# An antibody against the helical face of a monooxygenase

The surface covered by this antibody Fv lay on an antibiotic biosynthesis monooxygenase from Azospirillaceae. It was mostly helical, bordered by strands and a loop, and it mixed alanines, leucines and aromatic rings with a group of arginines. Everything said here about structure and binding comes from computational prediction rather than measurement.

Target sequence: MIAQLIRLEVAPELREQALALQQVNVEQTRLEPGCRRFDFAAAKDEPGVYYVWEVFDDQAALAAHYAGAYFQAWRTWMLAQPEGKVVRTRFPIDPLWL

Starting antibody: VH: QVQLQESGPGLVKPSETLSLTCTVSGFSVSDYDLHWVRQAPGKGLEWLGVIYDGGPTVYNTPFTSRLTISVDTSKNQFSLKLSSVTAADTAVYYCARPPHNGKDHWGQGTLVTVSS VL: EIVLTQSPDFQSVTPKEKVTITCRASQSIGYLLHWYQQKPDQSPKLLIKHASESMSGIPSRFSGSGSGTDFTLTINSLEAEDAATYYCQQVYLLPRTFGQGTKLEIK

Numbering is sequential along each chain and follows no antibody scheme. At the start, the heavy chain faced target Arg75, Arg88 and Arg90 and their neighbours, while light CDR-L3 lay along target Ala67 to Gln72. Each variant was compared with the parent, meaning the best design up to that point.

## The arginine patch and its surroundings

The first variant put tyrosine in place of heavy Asp33, a CDR-H1 residue that rested against target Arg75 and formed a salt bridge with it. My guess from the prediction was that this greatly weakened binding. The complex could no longer be modelled with confidence. A neutral ring cannot replace the charge pair, and its bulk may also have been hard to accommodate.

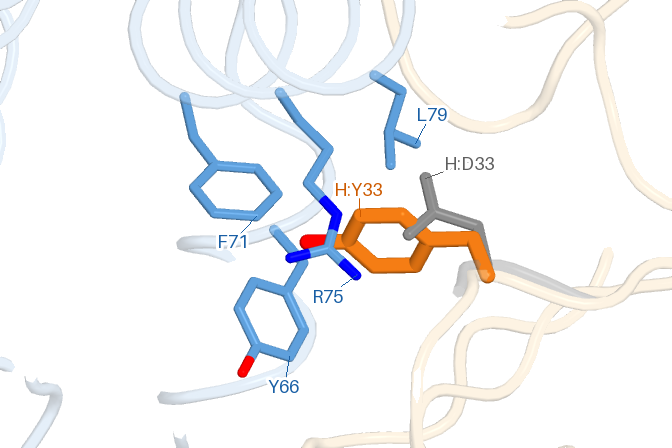
Tyrosine (orange) in place of heavy Asp33 (gray), overlaid on the parent's pose, with target Tyr66, Phe71, Arg75 and Leu79 (blue). Each close-up shows one of several predicted models, with close polar atoms joined by dashes; a bond that most other predictions lack is treated as absent in the text.

Next came isoleucine in place of heavy Thr57, which only grazed target Gln59 and Ala63 from CDR-H2. Introduced into this binder, it had essentially no effect on predicted binding, and the parent stayed. Isoleucine merely brushed Ala63, probably too far out to contribute, although several nearby contacts shifted.

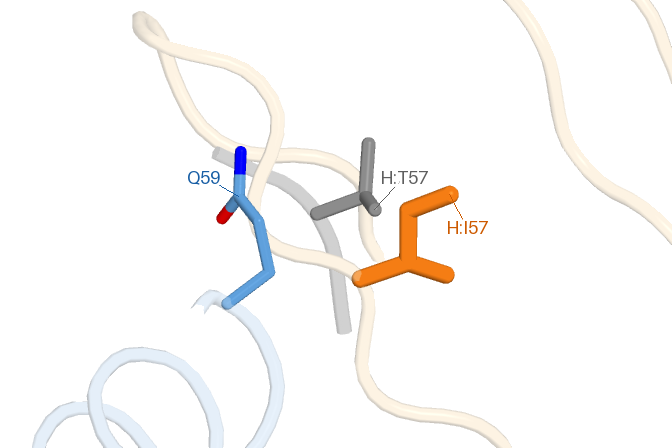
Isoleucine in place of heavy Thr57, near target Gln59.

Glutamine was then tried in place of light Leu94, which lay against target Ala67 and Gln72 and shared a backbone hydrogen bond with Ala67. After this mutation, the predicted affinity was lower. Glutamine kept those contacts and even added a hydrogen bond to Gln72. That bond may not have repaid the cost of stripping water from an amide.

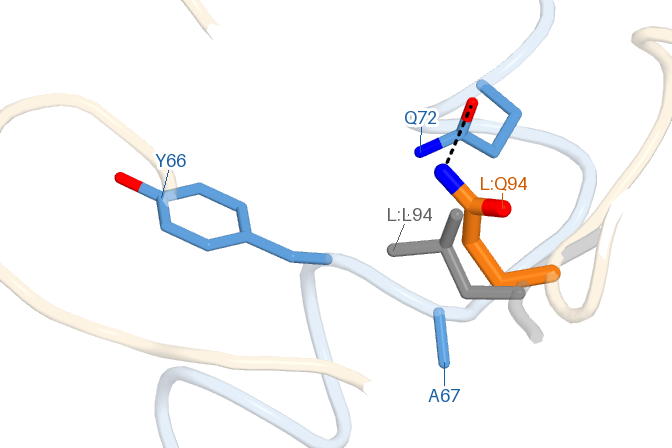
Glutamine in place of light Leu94, with target Tyr66, Ala67 and Gln72.

Lysine in place of heavy Asp53 changed a CDR-H2 residue that formed salt bridges with target Arg75 and Arg88 and touched Arg90. I expected from the model that binding was far weaker. No reliable binding arrangement emerged, plausibly because a positive charge now faced three arginines.

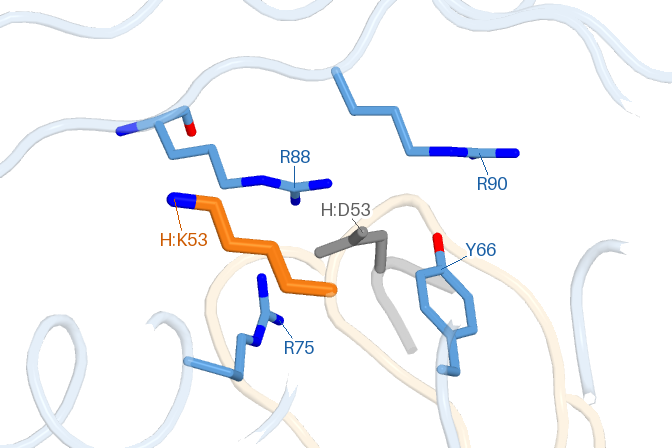
Lysine in place of heavy Asp53, overlaid on the parent's pose, with target Tyr66, Arg75, Arg88 and Arg90.

Further along that loop, valine went in place of heavy Pro56, which sat against target Leu62, Tyr66 and Arg90. In this binder, the mutation improved predicted binding, and the variant became the parent. Valine kept Leu62 and Tyr66 and traded Arg90 for Ala63, while light Leu32 and Val91 reached target Ala73 and Thr76. A branched side chain on a less constrained backbone may have fitted the nonpolar helix face better.

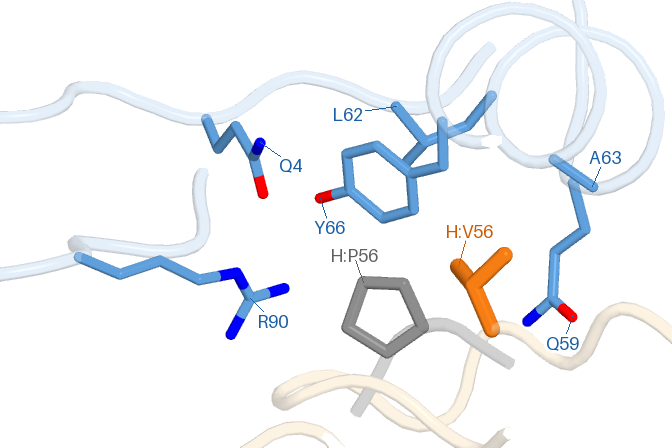
Valine in place of heavy Pro56, with target Leu62, Ala63, Tyr66 and Arg90.

The next variant had alanine in place of heavy Asp53, whose salt bridge in this parent was with target Arg88. Afterwards, the computed affinity was much lower, and the antibody could not be placed confidently. Since alanine brings no repelling charge, losing the carboxylate appeared to be damaging in itself.

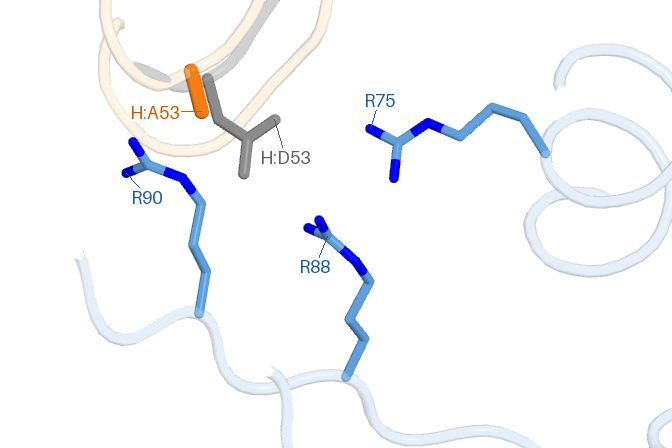
Alanine in place of heavy Asp53, with target Arg75, Arg88 and Arg90.

## The rim at CDR-H3 and CDR-L3

One variant combined phenylalanine in place of heavy Asn101 with lysine in place of light Leu93. The asparagine had skimmed target Ala80 to Glu83, and the leucine had touched target Ala69. My reading of the prediction was that binding hardly changed, and neither mutation was kept. Phenylalanine met target Pro82 and lysine still reached Ala69, while light Val91 left target Thr76. Both sites may have been tolerant, or their effects may have cancelled.

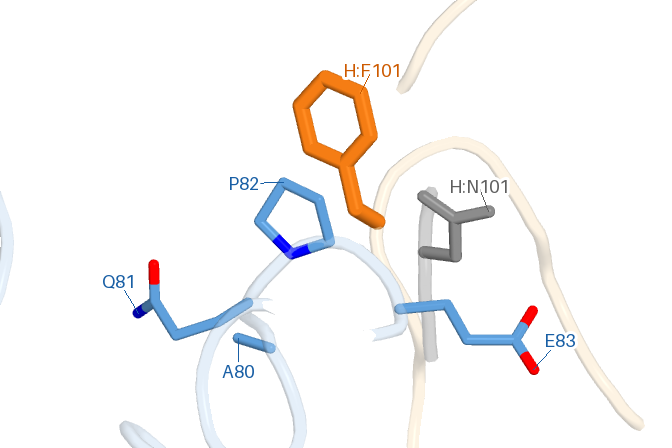
Phenylalanine in place of heavy Asn101, with target Ala80, Gln81, Pro82 and Glu83.

## Around target Tyr66 and Arg90

Threonine in place of heavy Gly54 came together with glutamine in place of heavy Gly55. The glycines had made only glancing contact, with target Arg90 and Gln59 respectively. Introduced together, the mutations greatly improved predicted binding, and both passed into the parent.

Heavy Thr54 nestled against target Leu62 and Arg90 and hydrogen-bonded to Tyr66, while heavy Asp53 gained a salt bridge and a backbone hydrogen bond with Arg90. Heavy Gln55 found no stable partner. The contacts pointed to threonine, which offers both a methyl and a hydroxyl, but replacing either glycine could have stiffened the loop, and neither mutation was tested alone.

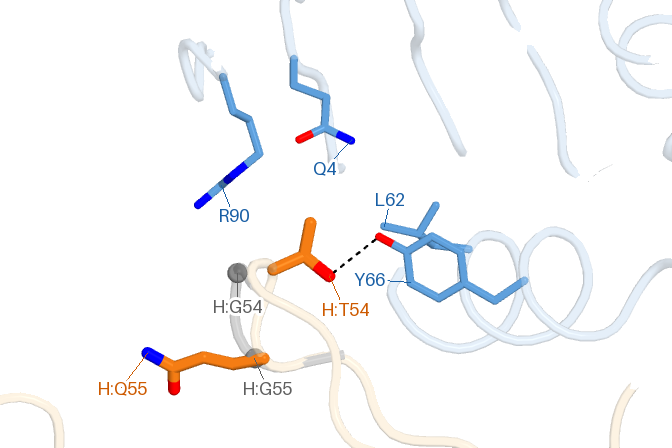
Threonine and glutamine in place of heavy Gly54 and Gly55, with target Gln4, Leu62, Tyr66 and Arg90.

Phenylalanine in place of heavy Tyr52 was then paired with alanine in place of heavy Thr54. The tyrosine had touched target Tyr66 and Phe71 and hydrogen-bonded to Gln72, and the threonine had made the contacts just described. After these mutations, the modelled affinity was much lower. Phenylalanine retained only Tyr66, and alanine held no lasting contact. Removing two bonding hydroxyls and some packing probably explained the drop, though the share of each mutation was unknown.

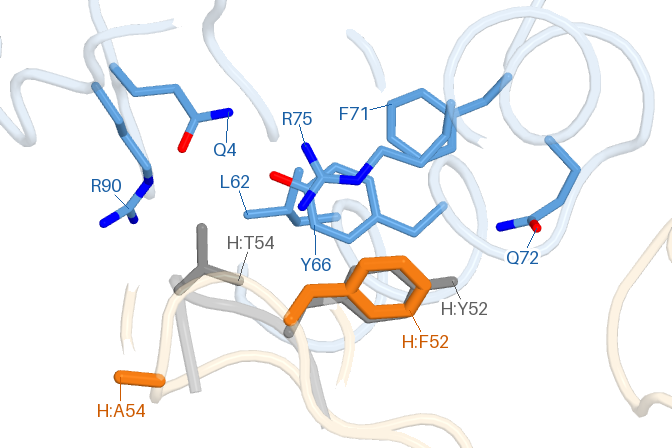
Phenylalanine and alanine in place of heavy Tyr52 and Thr54, with target Leu62, Tyr66, Phe71, Gln72 and Arg90.

Glutamine in place of light Leu94 was tried again in this parent, where leucine still engaged target Ala67 and Gln72. My guess from the model was again weaker binding. Glutamine preserved the packing and the backbone bond, this time without a hydrogen bond to Gln72. The same outcome in two backgrounds suggested a preference for a nonpolar side chain.

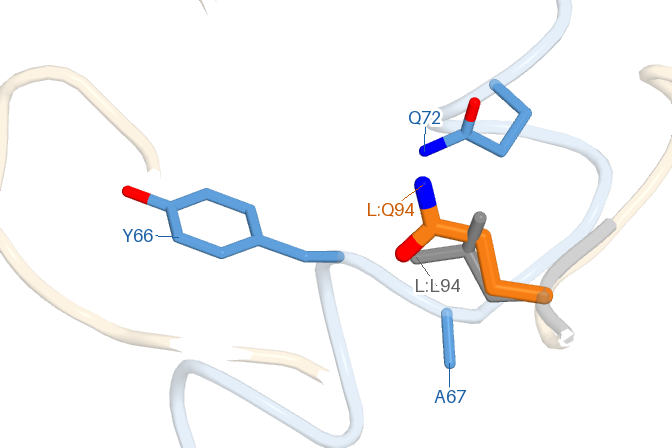
Glutamine in place of light Leu94, beside target Tyr66, Ala67 and Gln72.

Another variant carried phenylalanine in place of heavy Tyr32, which touched target Leu79, and tryptophan in place of heavy Asp53, which paired with target Arg88 and Arg90. In this binder, the combination severely impaired predicted binding. Phenylalanine kept Leu79, and tryptophan spread across target Phe71 and all three arginines. Broad contact apparently could not replace salt bridges, consistent with the other mutations of heavy Asp53, although phenylalanine may have contributed.

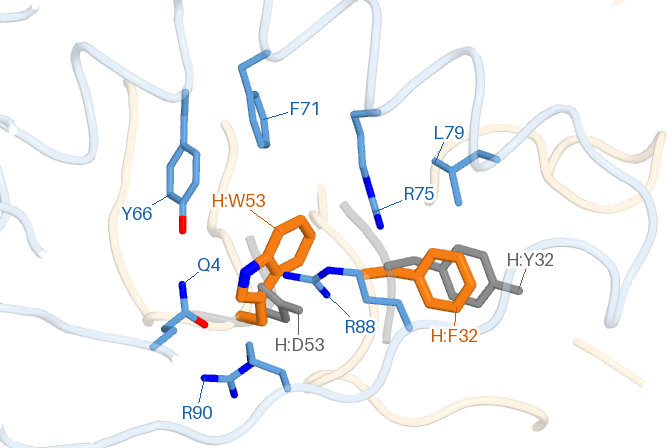
Tryptophan and phenylalanine in place of heavy Asp53 and Tyr32, with target Phe71, Arg75, Leu79, Arg88 and Arg90.

## The helix end at target Leu79 and Ala80

Leucine in place of heavy Pro99 altered a CDR-H3 residue that scarcely reached target Leu79 and Ala80. After this mutation, the predicted affinity was higher, and the variant became the parent. Leucine settled onto Ala80. Heavy His100 now leaned on Leu79 as heavy Pro98 let go, and heavy Asn101 gained a backbone hydrogen bond with Leu79 and contact with target Glu83. Removing the proline probably let the loop fit the helix end more closely.

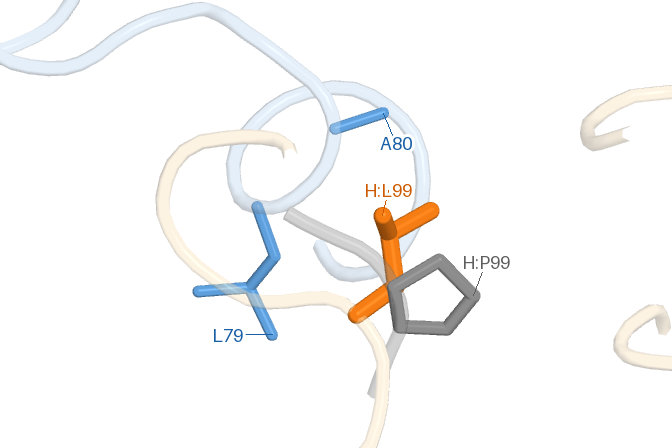
Leucine in place of heavy Pro99, with target Leu79 and Ala80.

In CDR-L1, asparagine went in place of light Tyr31, which had no persistent contact with the target. I took the prediction to mean roughly unchanged binding, and tyrosine was retained. Asparagine found no partner either, as suited a position outside the interface. A new hydrogen bond from light Lys49 to the backbone of target Ala80 brought no evident benefit.

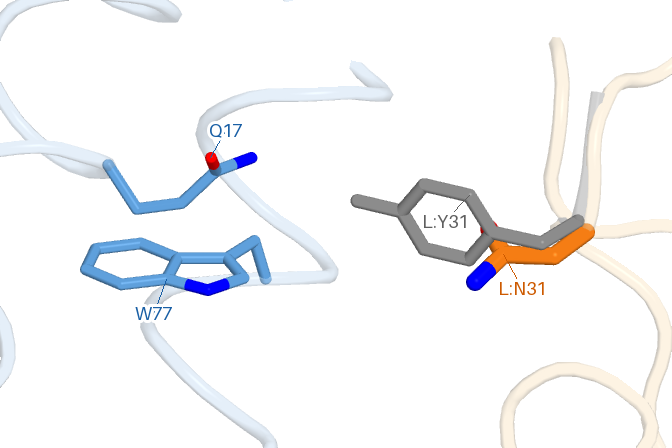
Asparagine in place of light Tyr31, with target Gln17 and Trp77.

Histidine in place of heavy Asn101 was combined with threonine in place of light Leu94. The asparagine had engaged target Leu79 and Glu83, and the leucine target Ala67 and Gln72. Introduced together, they impaired computed binding. Histidine reproduced the asparagine's contacts, whereas threonine lost the close packing and the backbone bond, and light Arg96 lost its hydrogen bond to Gln72. The shorter, more polar threonine was the likelier cause, though it was not tested alone.

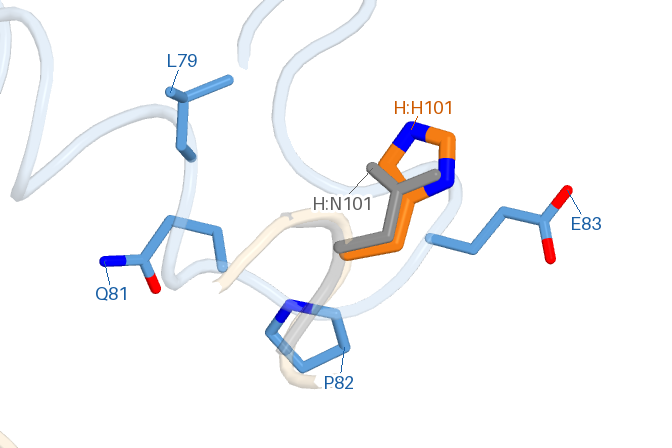
Histidine in place of heavy Asn101, with target Leu79, Gln81, Pro82 and Glu83.

## The CDR-H2 contact network

Isoleucine in place of heavy Thr57 returned in a parent where threonine lightly brushed target Ala63. After the mutation, the predicted affinity was lower. Isoleucine made the same faint contact, so its own contacts did not explain the result. However, heavy Tyr52 lost target Phe71, heavy Thr54 lost target Leu62, and heavy Asp53 lost its backbone bond to target Arg90. A previously neutral mutation may have disturbed the remodelled loop.

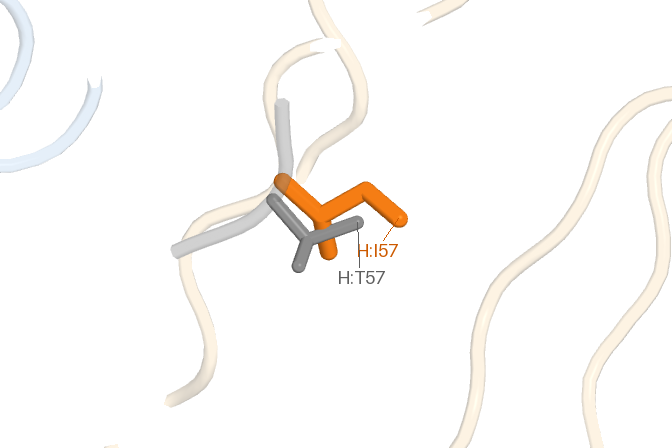
Isoleucine in place of heavy Thr57, with no target residue near enough to be drawn.

Serine in place of heavy Asp33 came with proline in place of heavy Thr54. The aspartate had paired with target Arg75, while the threonine had touched target Leu62 and Arg90 and bonded to Tyr66. My expectation from the model was much weaker binding. Serine only grazed target Arg75 and Leu79, and proline kept the packing without the hydrogen bond. Heavy Asp53 also lost its salt bridge to target Arg88. These polar losses offered a likely reason, without separating the two mutations.

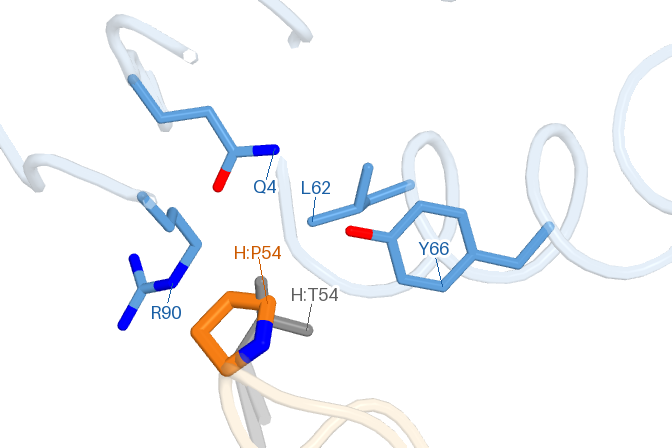
Proline in place of heavy Thr54, with target Gln4, Leu62, Tyr66 and Arg90.

Isoleucine was put in place of heavy Tyr52, which lay against target Tyr66 and Phe71 and bonded to Gln72. In this binder, it impaired predicted binding. Isoleucine reached only Tyr66, and heavy Thr54 lost both its contact with target Leu62 and its bond to Tyr66. Tyrosine's length and hydroxyl seemed to span the site while helping to position the loop.

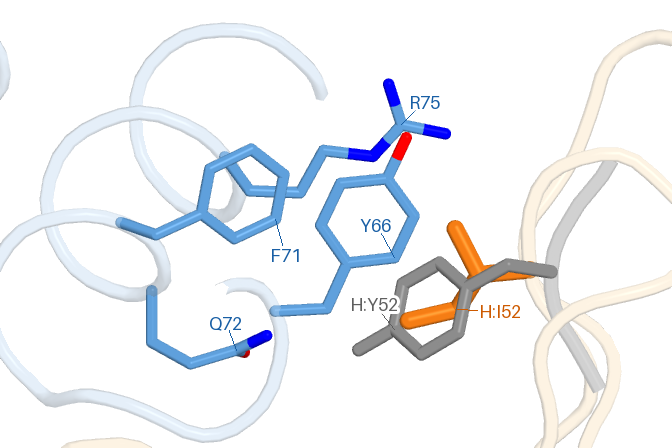
Isoleucine in place of heavy Tyr52, with target Tyr66, Phe71, Gln72 and Arg75.

## The interface as a whole

The best design carried four heavy-chain mutations: threonine in place of Gly54, glutamine in place of Gly55, valine in place of Pro56 and leucine in place of Pro99. It was predicted to bind far better than the start, with a confidently modelled interface.

Final antibody: VH: QVQLQESGPGLVKPSETLSLTCTVSGFSVSDYDLHWVRQAPGKGLEWLGVIYDTQVTVYNTPFTSRLTISVDTSKNQFSLKLSSVTAADTAVYYCARPLHNGKDHWGQGTLVTVSS VL: EIVLTQSPDFQSVTPKEKVTITCRASQSIGYLLHWYQQKPDQSPKLLIKHASESMSGIPSRFSGSGSGTDFTLTINSLEAEDAATYYCQQVYLLPRTFGQGTKLEIK

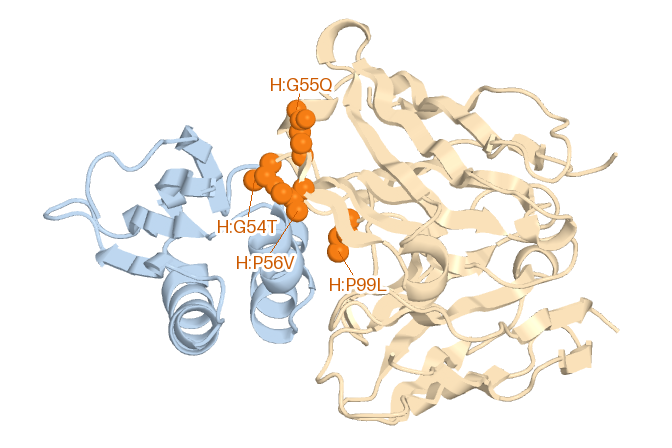
The final complex, with the target pale blue, the antibody pale orange and the side chains that differ from the start as orange spheres.

The predictions favored aspartates at heavy positions 33 and 53, facing target Arg75, Arg88 and Arg90. Around target Leu62 and Tyr66, they favored side chains that both packed and hydrogen-bonded, namely heavy Tyr52 and Thr54 (the latter introduced alongside Gln55), with a compact, nonpolar valine at heavy position 56. Leucine was preferred at heavy position 99, against target Ala80, and at light position 94, against target Ala67 and Gln72. Backbone hydrogen bonds from heavy Asn101 and Gly102 held the helix end at target Leu79, while light position 31 tolerated a change.

The predictions argued against neutral or positive replacements for the two aspartates, polar replacements for light Leu94, and changes that disrupted the hydrogen bonds of CDR-H2, even from its edge. On this surface they favored matched charges and closely fitting loops over simply adding contacts.